Engineer: A loop glutamate, met by both an arginine and a tyrosine from our antibody Fv, marks this site on elongation factor 1-beta from Methanococcus aeolicus.

The target is: MGIVMVKLKVMPVSPEVNKDELSAKIKETVESMDIICRNIEVEPLAFGLYAVFPLIEMEEKEGGTEPVEEALANLDDVESVESVEVSLV

The starting Fv is: VH: QITLKESGPTLVKPTQTLTLTCTFSGFTLSFDLIGISWIRQPPGKALEWLASINYNDDTDNNPSLKSRLTVTKDTSKNQVVLTMTNMDPVDTATYYCARSYRVSPDSTVMTVWGQGTLVTVSS VL: DIQMTQSPSSLSTSVGDRVTITCRASQGINKYLAWYQQKPGKAPKLLIYASSKLLSGVASRFSGSGSGTDFTFTISSLQPEDVATYFCQQSVDGTITFGQGTKLEIK

Folding the sequences together gives this model.
Amino acid sequence: MGIVMVKLKVMPVSPEVNKDELSAKIKETVESMDIICRNIEVEPLAFGLYAVFPLIEMEEKEGGTEPVEEALANLDDVESVESVEVSLV
Amino acid sequence: QITLKESGPTLVKPTQTLTLTCTFSGFTLSFDLIGISWIRQPPGKALEWLASINYNDDTDNNPSLKSRLTVTKDTSKNQVVLTMTNMDPVDTATYYCARSYRVSPDSTVMTVWGQGTLVTVSS
Amino acid sequence: DIQMTQSPSSLSTSVGDRVTITCRASQGINKYLAWYQQKPGKAPKLLIYASSKLLSGVASRFSGSGSGTDFTFTISSLQPEDVATYFCQQSVDGTITFGQGTKLEIK
């Protein structure tokens, strides 16, 4: 069973969402699913908006990235989630 | 250990339909970033991508060959099947299946390849 | 359709030499280029993806660089076991396209 590093892109619903609080909630959510959250980077975008990029380590198991993406997308302050980069370990 | 193996006929006649099976082990086709791709290589020539299939049965085909190709899978058997119609001597090539990985929205790579099977098309 | 052109088509050099192979895309592909090694009679093996990321288990003498349209594959010190054909590959436009290959030999 393989291990991969997946970089996700999480968009908040608005620029007014507190980035530190959102990052903490993302980490909590990921870890509650028994997924290792290696780090979280926050990148500013345009017009005060930012994106949050959690780097997670997961096994190549049934369901893939969809369950964690759905869990993060269901957070009140999250507009969208997608996987943007994979590092083959 | 991840392995893939191609099986099927090694000699087909012009106009016949080629059916190749890729049997893989060491992973399941259940992770959304992983797929199976078919690639061929005529003797001494460049690699040519034929088709890919993912865990959702979504397929992508080489546009120049789309009308001739069908890819299906049986996840319970860890098998993917390529069907290519109306074979011609120019289709003589080594046919590979490979585990493909979407490493970004804009990039798919073939992380592990089968050994390949030479298919000769001649009268 | 994005075309991939490799240079040179063949190369003969000595053990220990630095080897450079280039790959040019007909339009921009960002950093999303992969390099494969195919030893005689064998299936291709992925060495590098995303222009410069080595797969685990690939020798450190192999490296890649570039972005946009121009990419370079380098072997810092050629070893006898590196005799192979090397291919670049892109998939940015939703199709998978390989370069025509560079055959590497030891003289």

Analyst: Every structure and binding outcome here is computed, not measured. Numbering is sequential along each chain, with H: for heavy, L: for light and no prefix for the target. That glutamate, Glu60, forms a salt bridge with H:Arg99 and a hydrogen bond with H:Tyr101. H:Phe31 rests against Val4, Met58, Glu60 and Gly64, while H:Tyr101, H:Val103 and L:Tyr49 gather around Leu88.

Engineer: What does the first round give, with glutamine in place of H:Asp32 and isoleucine in place of H:Val103?

Analyst: The pair is predicted to be tolerated, without a gain, so the starting design stays. Glutamine removes a negative charge near Glu66 but gives up the hydrogen bonds to Thr65, possibly an even trade. Isoleucine keeps valine's backbone hydrogen bond with Val86 and its contact with Leu88.

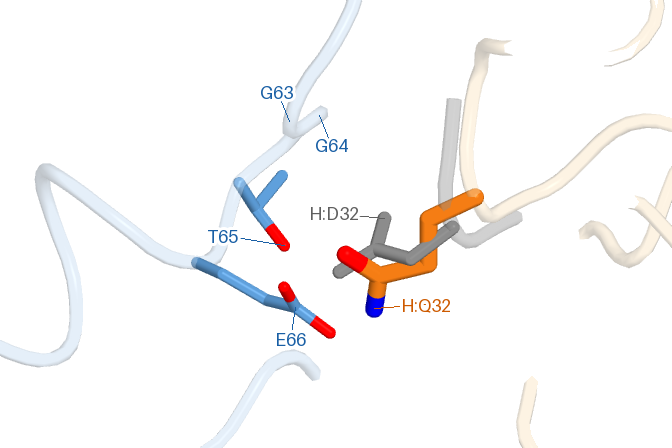
Glutamine in place of H:Asp32 near Gly63 to Glu66, with the old side chain gray, the new one orange and target residues blue. Only one of the repeated predictions is pictured each time, with dashes for its possible hydrogen bonds; only those that persist from model to model count as bonds in the text.

Engineer: And leucine in place of H:Tyr55?

Analyst: Computed binding is about level, and the mutation is not kept. The hydrogen bond to Glu66 disappears and leucine finds no steady partner, so that bond seems dispensable, or offset by new contacts nearby.

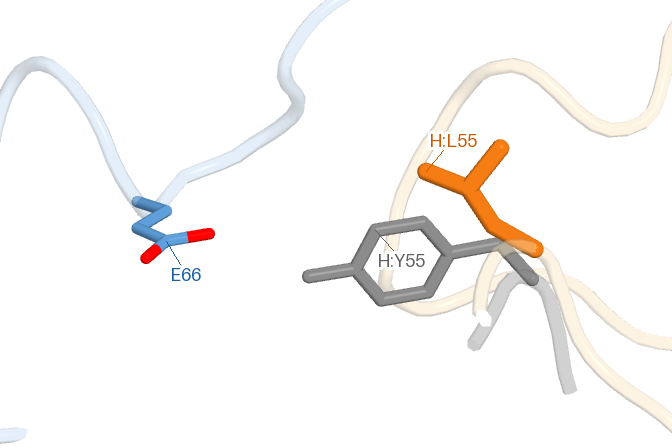
Leucine in place of H:Tyr55, with Glu66.

Engineer: What about asparagine in place of H:Ser30, serine in place of H:Asp32, and leucine in place of both H:Val103 and L:Tyr49?

Analyst: Predicted affinity is far lower. The original residues touch Glu62 through Thr65, Val86 and Leu88, whereas the variant cannot be placed reliably on the target. Disturbing both ends of the site may be too much, but no single mutation can be blamed.

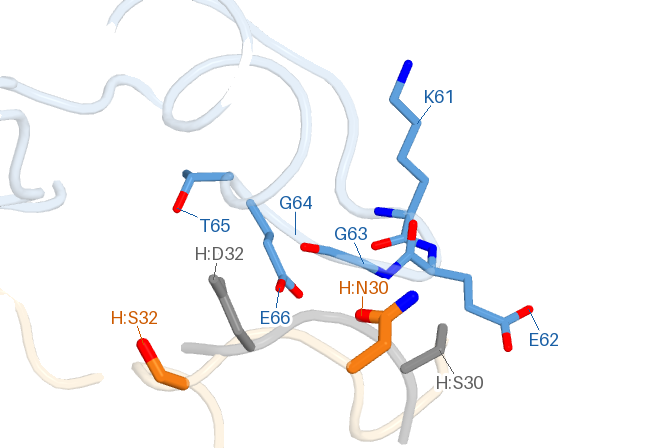
Asparagine in place of H:Ser30 and serine in place of H:Asp32, with Lys61 to Glu66.

Engineer: How does glycine in place of L:Asp93 fare?

Analyst: It is predicted to be neutral and is left behind. Neither residue steadily touches the target. Elsewhere, hydrogen bonds to the backbone of Gly63 and Glu66 appear, while L:Lys31 loses its salt bridge with Glu85.

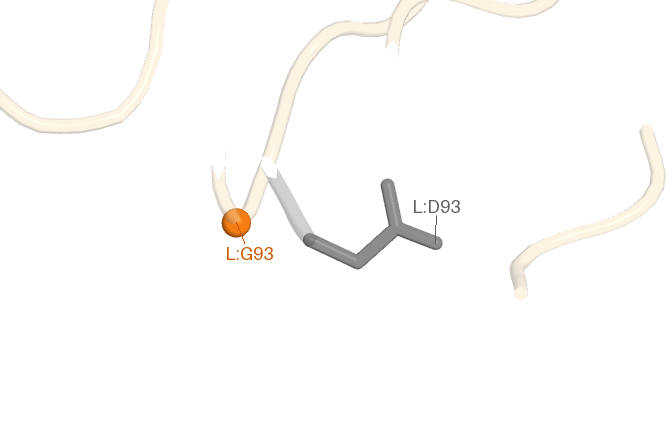
Glycine in place of L:Asp93, with the old binder overlaid on the new pose and no target residue near enough to draw.

Engineer: Next is tyrosine in place of H:Ser30, with glycine in place of H:Asp32.

Analyst: Together they are predicted to weaken binding. Tyrosine preserves serine's contacts with Glu62 and Gly63, but glycine only grazes Gly64 and loses the hydrogen bonds to Thr65. Having no side chain there may be the cost, though the mutations are not separated.

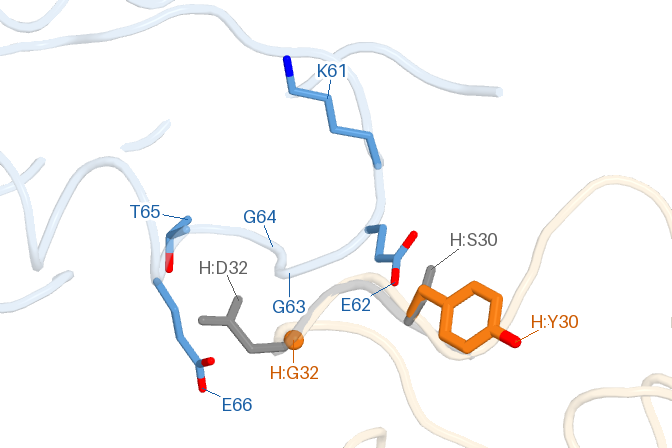
Tyrosine in place of H:Ser30 and glycine in place of H:Asp32, with Lys61 to Glu66.

Engineer: Suppose glutamine in place of H:Asp32 comes with valine in place of L:Thr95?

Analyst: Computed binding goes down. Glutamine still hydrogen-bonds to Thr65 and adds bonds to Glu69 and the Glu66 backbone, but H:Ser30 lets go of Glu62 and Gly63. Position L:95 has no steady contact either way. New hydrogen bonds alone evidently do not guarantee a gain.

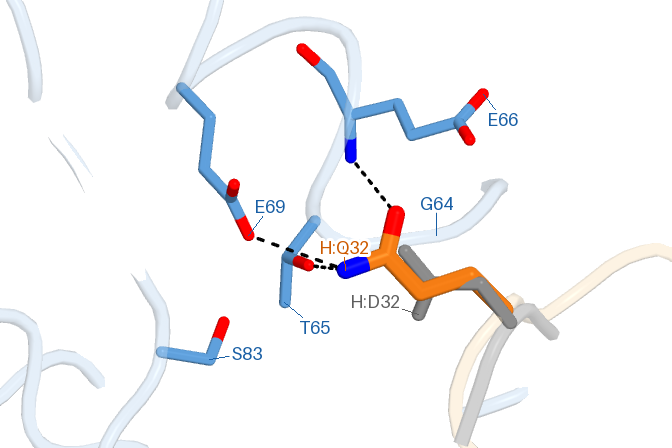
Glutamine in place of H:Asp32, with Thr65, Glu66 and Glu69.

Engineer: What happens with tyrosine in place of H:Thr111?

Analyst: That is predicted to be damaging. Threonine only brushes Leu88, and with tyrosine the complex has no dependable arrangement. The ring may be too bulky for this spot.

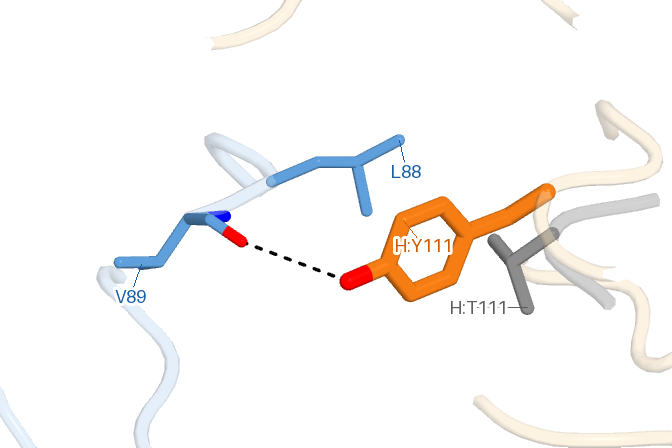
Tyrosine in place of H:Thr111, with Leu88 and Val89.

Engineer: Now take glutamine in place of H:Asp32, phenylalanine in place of H:Leu33, isoleucine in place of H:Val103 and valine in place of H:Thr111.

Analyst: Predicted affinity is higher, and this becomes the best design so far. Where leucine hardly reaches the target, phenylalanine lies against Val6, Thr65, Ser83 and Val86. Glutamine holds Thr65 without placing a negative charge beside Glu66, and the contacts at H:103 and H:111 are unchanged. The ring filling a partly hydrophobic patch is a plausible cause, but this round does not isolate it.

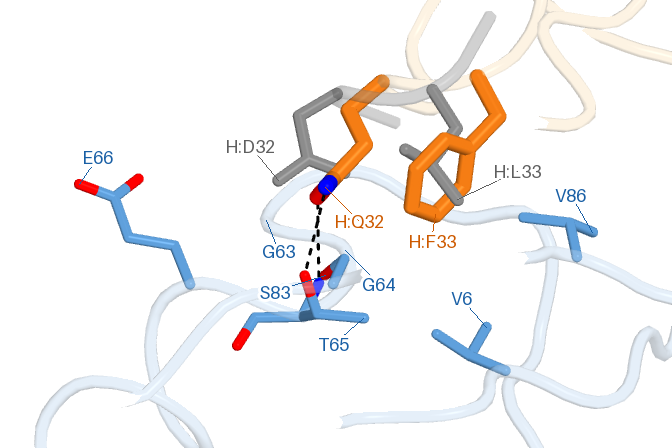
Glutamine in place of H:Asp32 and phenylalanine in place of H:Leu33, with Val6, Thr65, Glu66, Ser83 and Val86.

Engineer: From that design, what about glutamate in place of H:Phe33 and glutamine in place of L:Lys53?

Analyst: Computed binding falls sharply, leaving no trustworthy pose. The pair removes the ring and a lysine that, in this design, hydrogen-bonds to Ser87. A carboxylate probably suits neither the valines under the ring nor this acidic site, although losing the lysine may contribute.

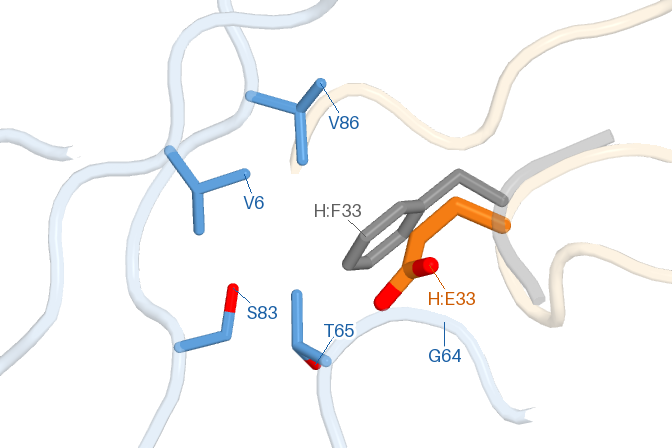
Glutamate in place of H:Phe33, with Val6, Thr65, Ser83 and Val86.

Engineer: And valine in place of H:Ile103, on its own?

Analyst: The reversal is predicted to weaken binding. Both residues bond to the Val86 backbone and touch Leu88, but with valine H:Phe31 loses Glu59 and Lys61, and L:Leu55 loses Leu88. Isoleucine's extra carbon may help seat the Fv in this setting, though it brings no net gain in the first round's pairing.

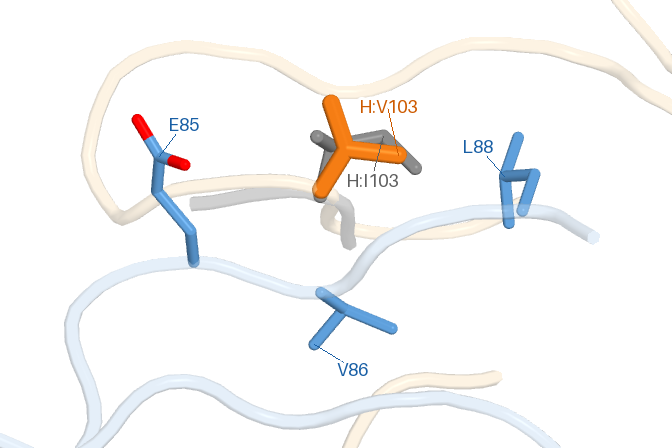
Valine in place of H:Ile103, with Glu85, Val86 and Leu88.

Engineer: How about asparagine in place of H:Gln32, glycine in place of H:Phe33, and valine in place of both H:Ile103 and L:Leu33?

Analyst: The set is predicted to be severely damaging, and its placement is uncertain. Glycine strips away the ring's packing, asparagine shortens the side chain that reaches Thr65, and valine at H:103 is already unfavorable alone. L:Leu33 has no steady target contact to lose. Their shares of the damage are unknown.

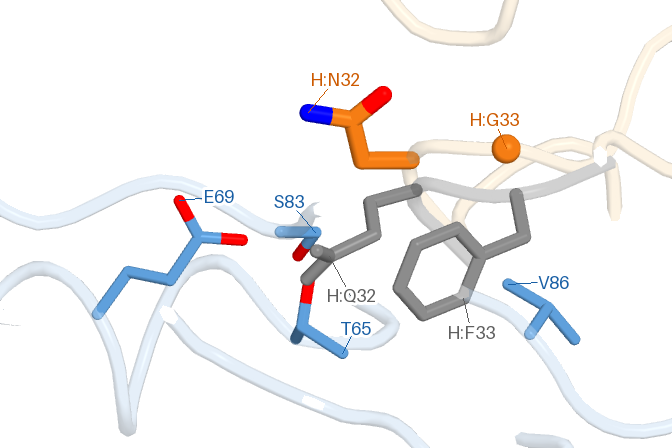
Asparagine in place of H:Gln32 and glycine in place of H:Phe33, with Thr65, Glu69, Ser83 and Val86, the old binder overlaid on the new pose.

Engineer: What does leucine in place of H:Ser104 do?

Analyst: It lowers predicted affinity greatly. Serine just skims Val84, while leucine presses along Ser83 to Val86. Meanwhile H:Phe33 loses Val6, and H:Phe31 loses Glu59 and Lys61. The larger side chain may win its contacts by levering those rings away.

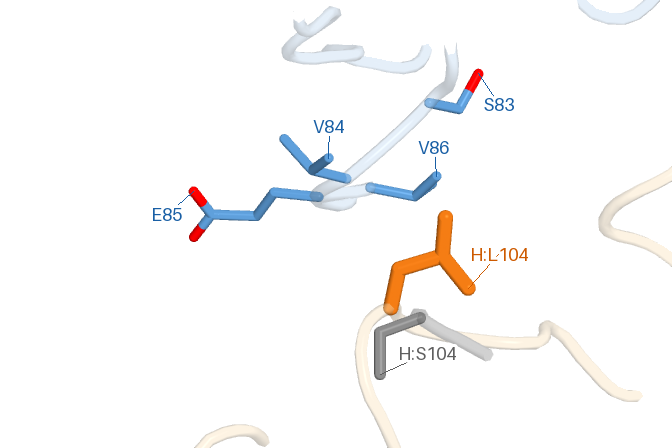
Leucine in place of H:Ser104, with Ser83 to Val86.

Engineer: And serine in place of L:Asp93?

Analyst: Computed binding goes up, and serine is carried forward. The position still has no steady target contact, but L:Tyr32 gains a hydrogen bond to Glu85. Charge removal alone is a doubtful explanation, since glycine gives no gain in the starting design. Serine may support the neighboring loops differently.

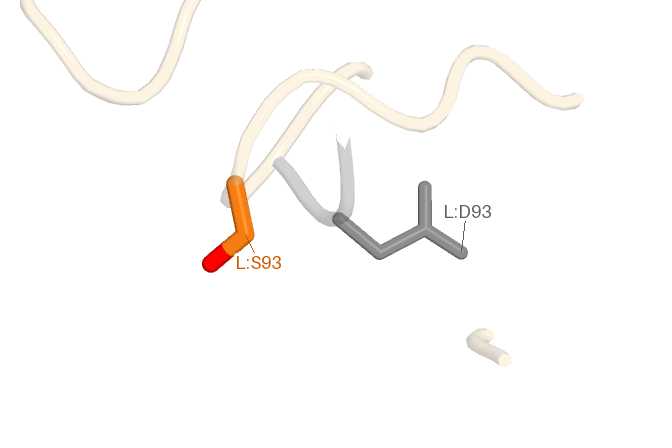
Serine in place of L:Asp93, with no target residue close enough to show.

Engineer: What follows from asparagine in place of L:Lys53 and glycine in place of L:Ser91?

Analyst: They are predicted to be slightly advantageous, and both join the best design so far. Lysine's hydrogen bond to Ser87 is lost, and neither new residue steadily touches the target, so the contacts do not explain the small gain.

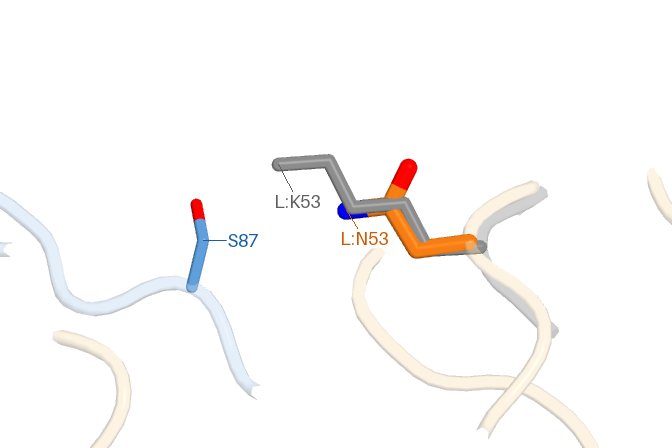
Asparagine in place of L:Lys53, with Ser87.

Engineer: How does tryptophan in place of H:Asn54 compare?

Analyst: It is predicted to strengthen binding and is kept. Neither asparagine nor tryptophan makes a lasting target contact, which leaves the reason open.

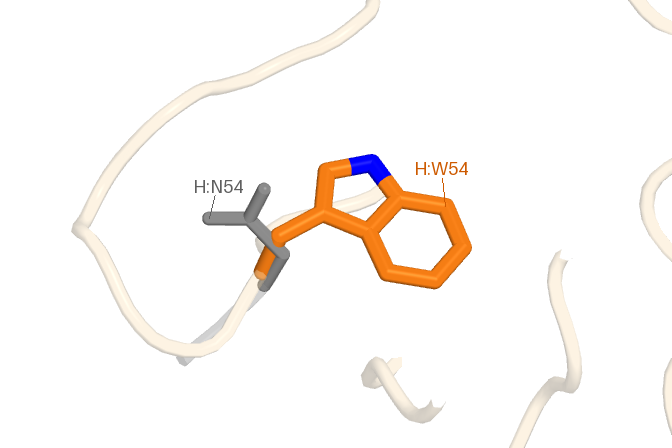
Tryptophan in place of H:Asn54, with no target residue within drawing range.

Engineer: And arginine in place of H:Ser30?

Analyst: Predicted affinity is slightly lower, so serine stays. Arginine keeps the contact with Glu62 and adds a salt bridge to it. That bridge may not repay the cost of restraining and partly dehydrating a long, charged side chain.

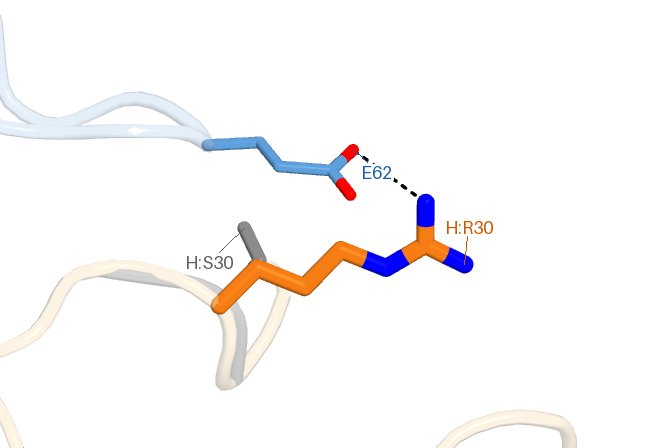
Arginine in place of H:Ser30, with Glu62.

Engineer: Which design is best overall?

Analyst: The one from the tryptophan round, with a confidently modelled interface and far better computed binding than the start. It carries H:Gln32, H:Phe33, H:Trp54, H:Ile103, H:Val111, L:Asn53, L:Gly91 and L:Ser93.

Its sequence is: VH: QITLKESGPTLVKPTQTLTLTCTFSGFTLSFQFIGISWIRQPPGKALEWLASIWYNDDTDNNPSLKSRLTVTKDTSKNQVVLTMTNMDPVDTATYYCARSYRISPDSTVMVVWGQGTLVTVSS VL: DIQMTQSPSSLSTSVGDRVTITCRASQGINKYLAWYQQKPGKAPKLLIYASSNLLSGVASRFSGSGSGTDFTFTISSLQPEDVATYFCQQGVSGTITFGQGTKLEIK

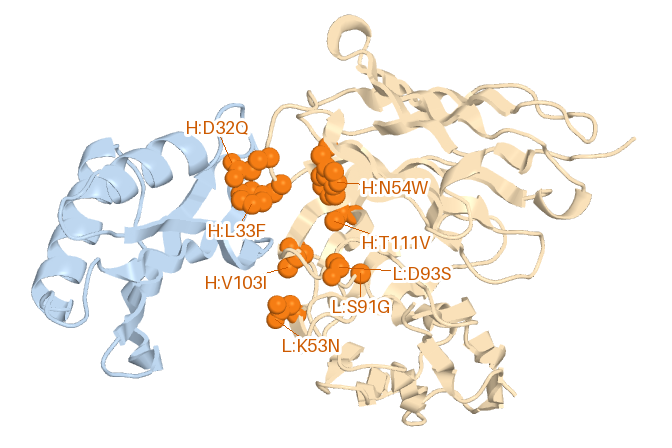
The final complex, with the target pale blue, the binder pale orange and side chains that differ from the start as orange spheres.

Engineer: So what does this target want from a binder?

Analyst: The predictions favor hydrophobic packing bordered by polar partners for the glutamates. Aromatic rings at H:31, H:33 and H:101 cover Val4, Val6, Met58, Val86 and Leu88. Isoleucine suits H:103, whose backbone pairs with Val86, and L:Tyr49 also holds Leu88. H:Arg99 and H:Tyr101 meet Glu60, L:Lys31 and L:Tyr32 meet Glu85, and a neutral glutamine at H:32 bonds to Thr65. Several of these positions are never varied, so their roles rest on modelled contacts alone. Serine at L:93 and tryptophan at H:54 are favored without steady contacts of their own.

The predictions disfavor bulky replacements at H:104 and H:111 and, mildly, arginine at H:30. Combinations that put glutamate or glycine at H:33, or glycine at H:32, also fare poorly. An added contact is best weighed against the packing it displaces.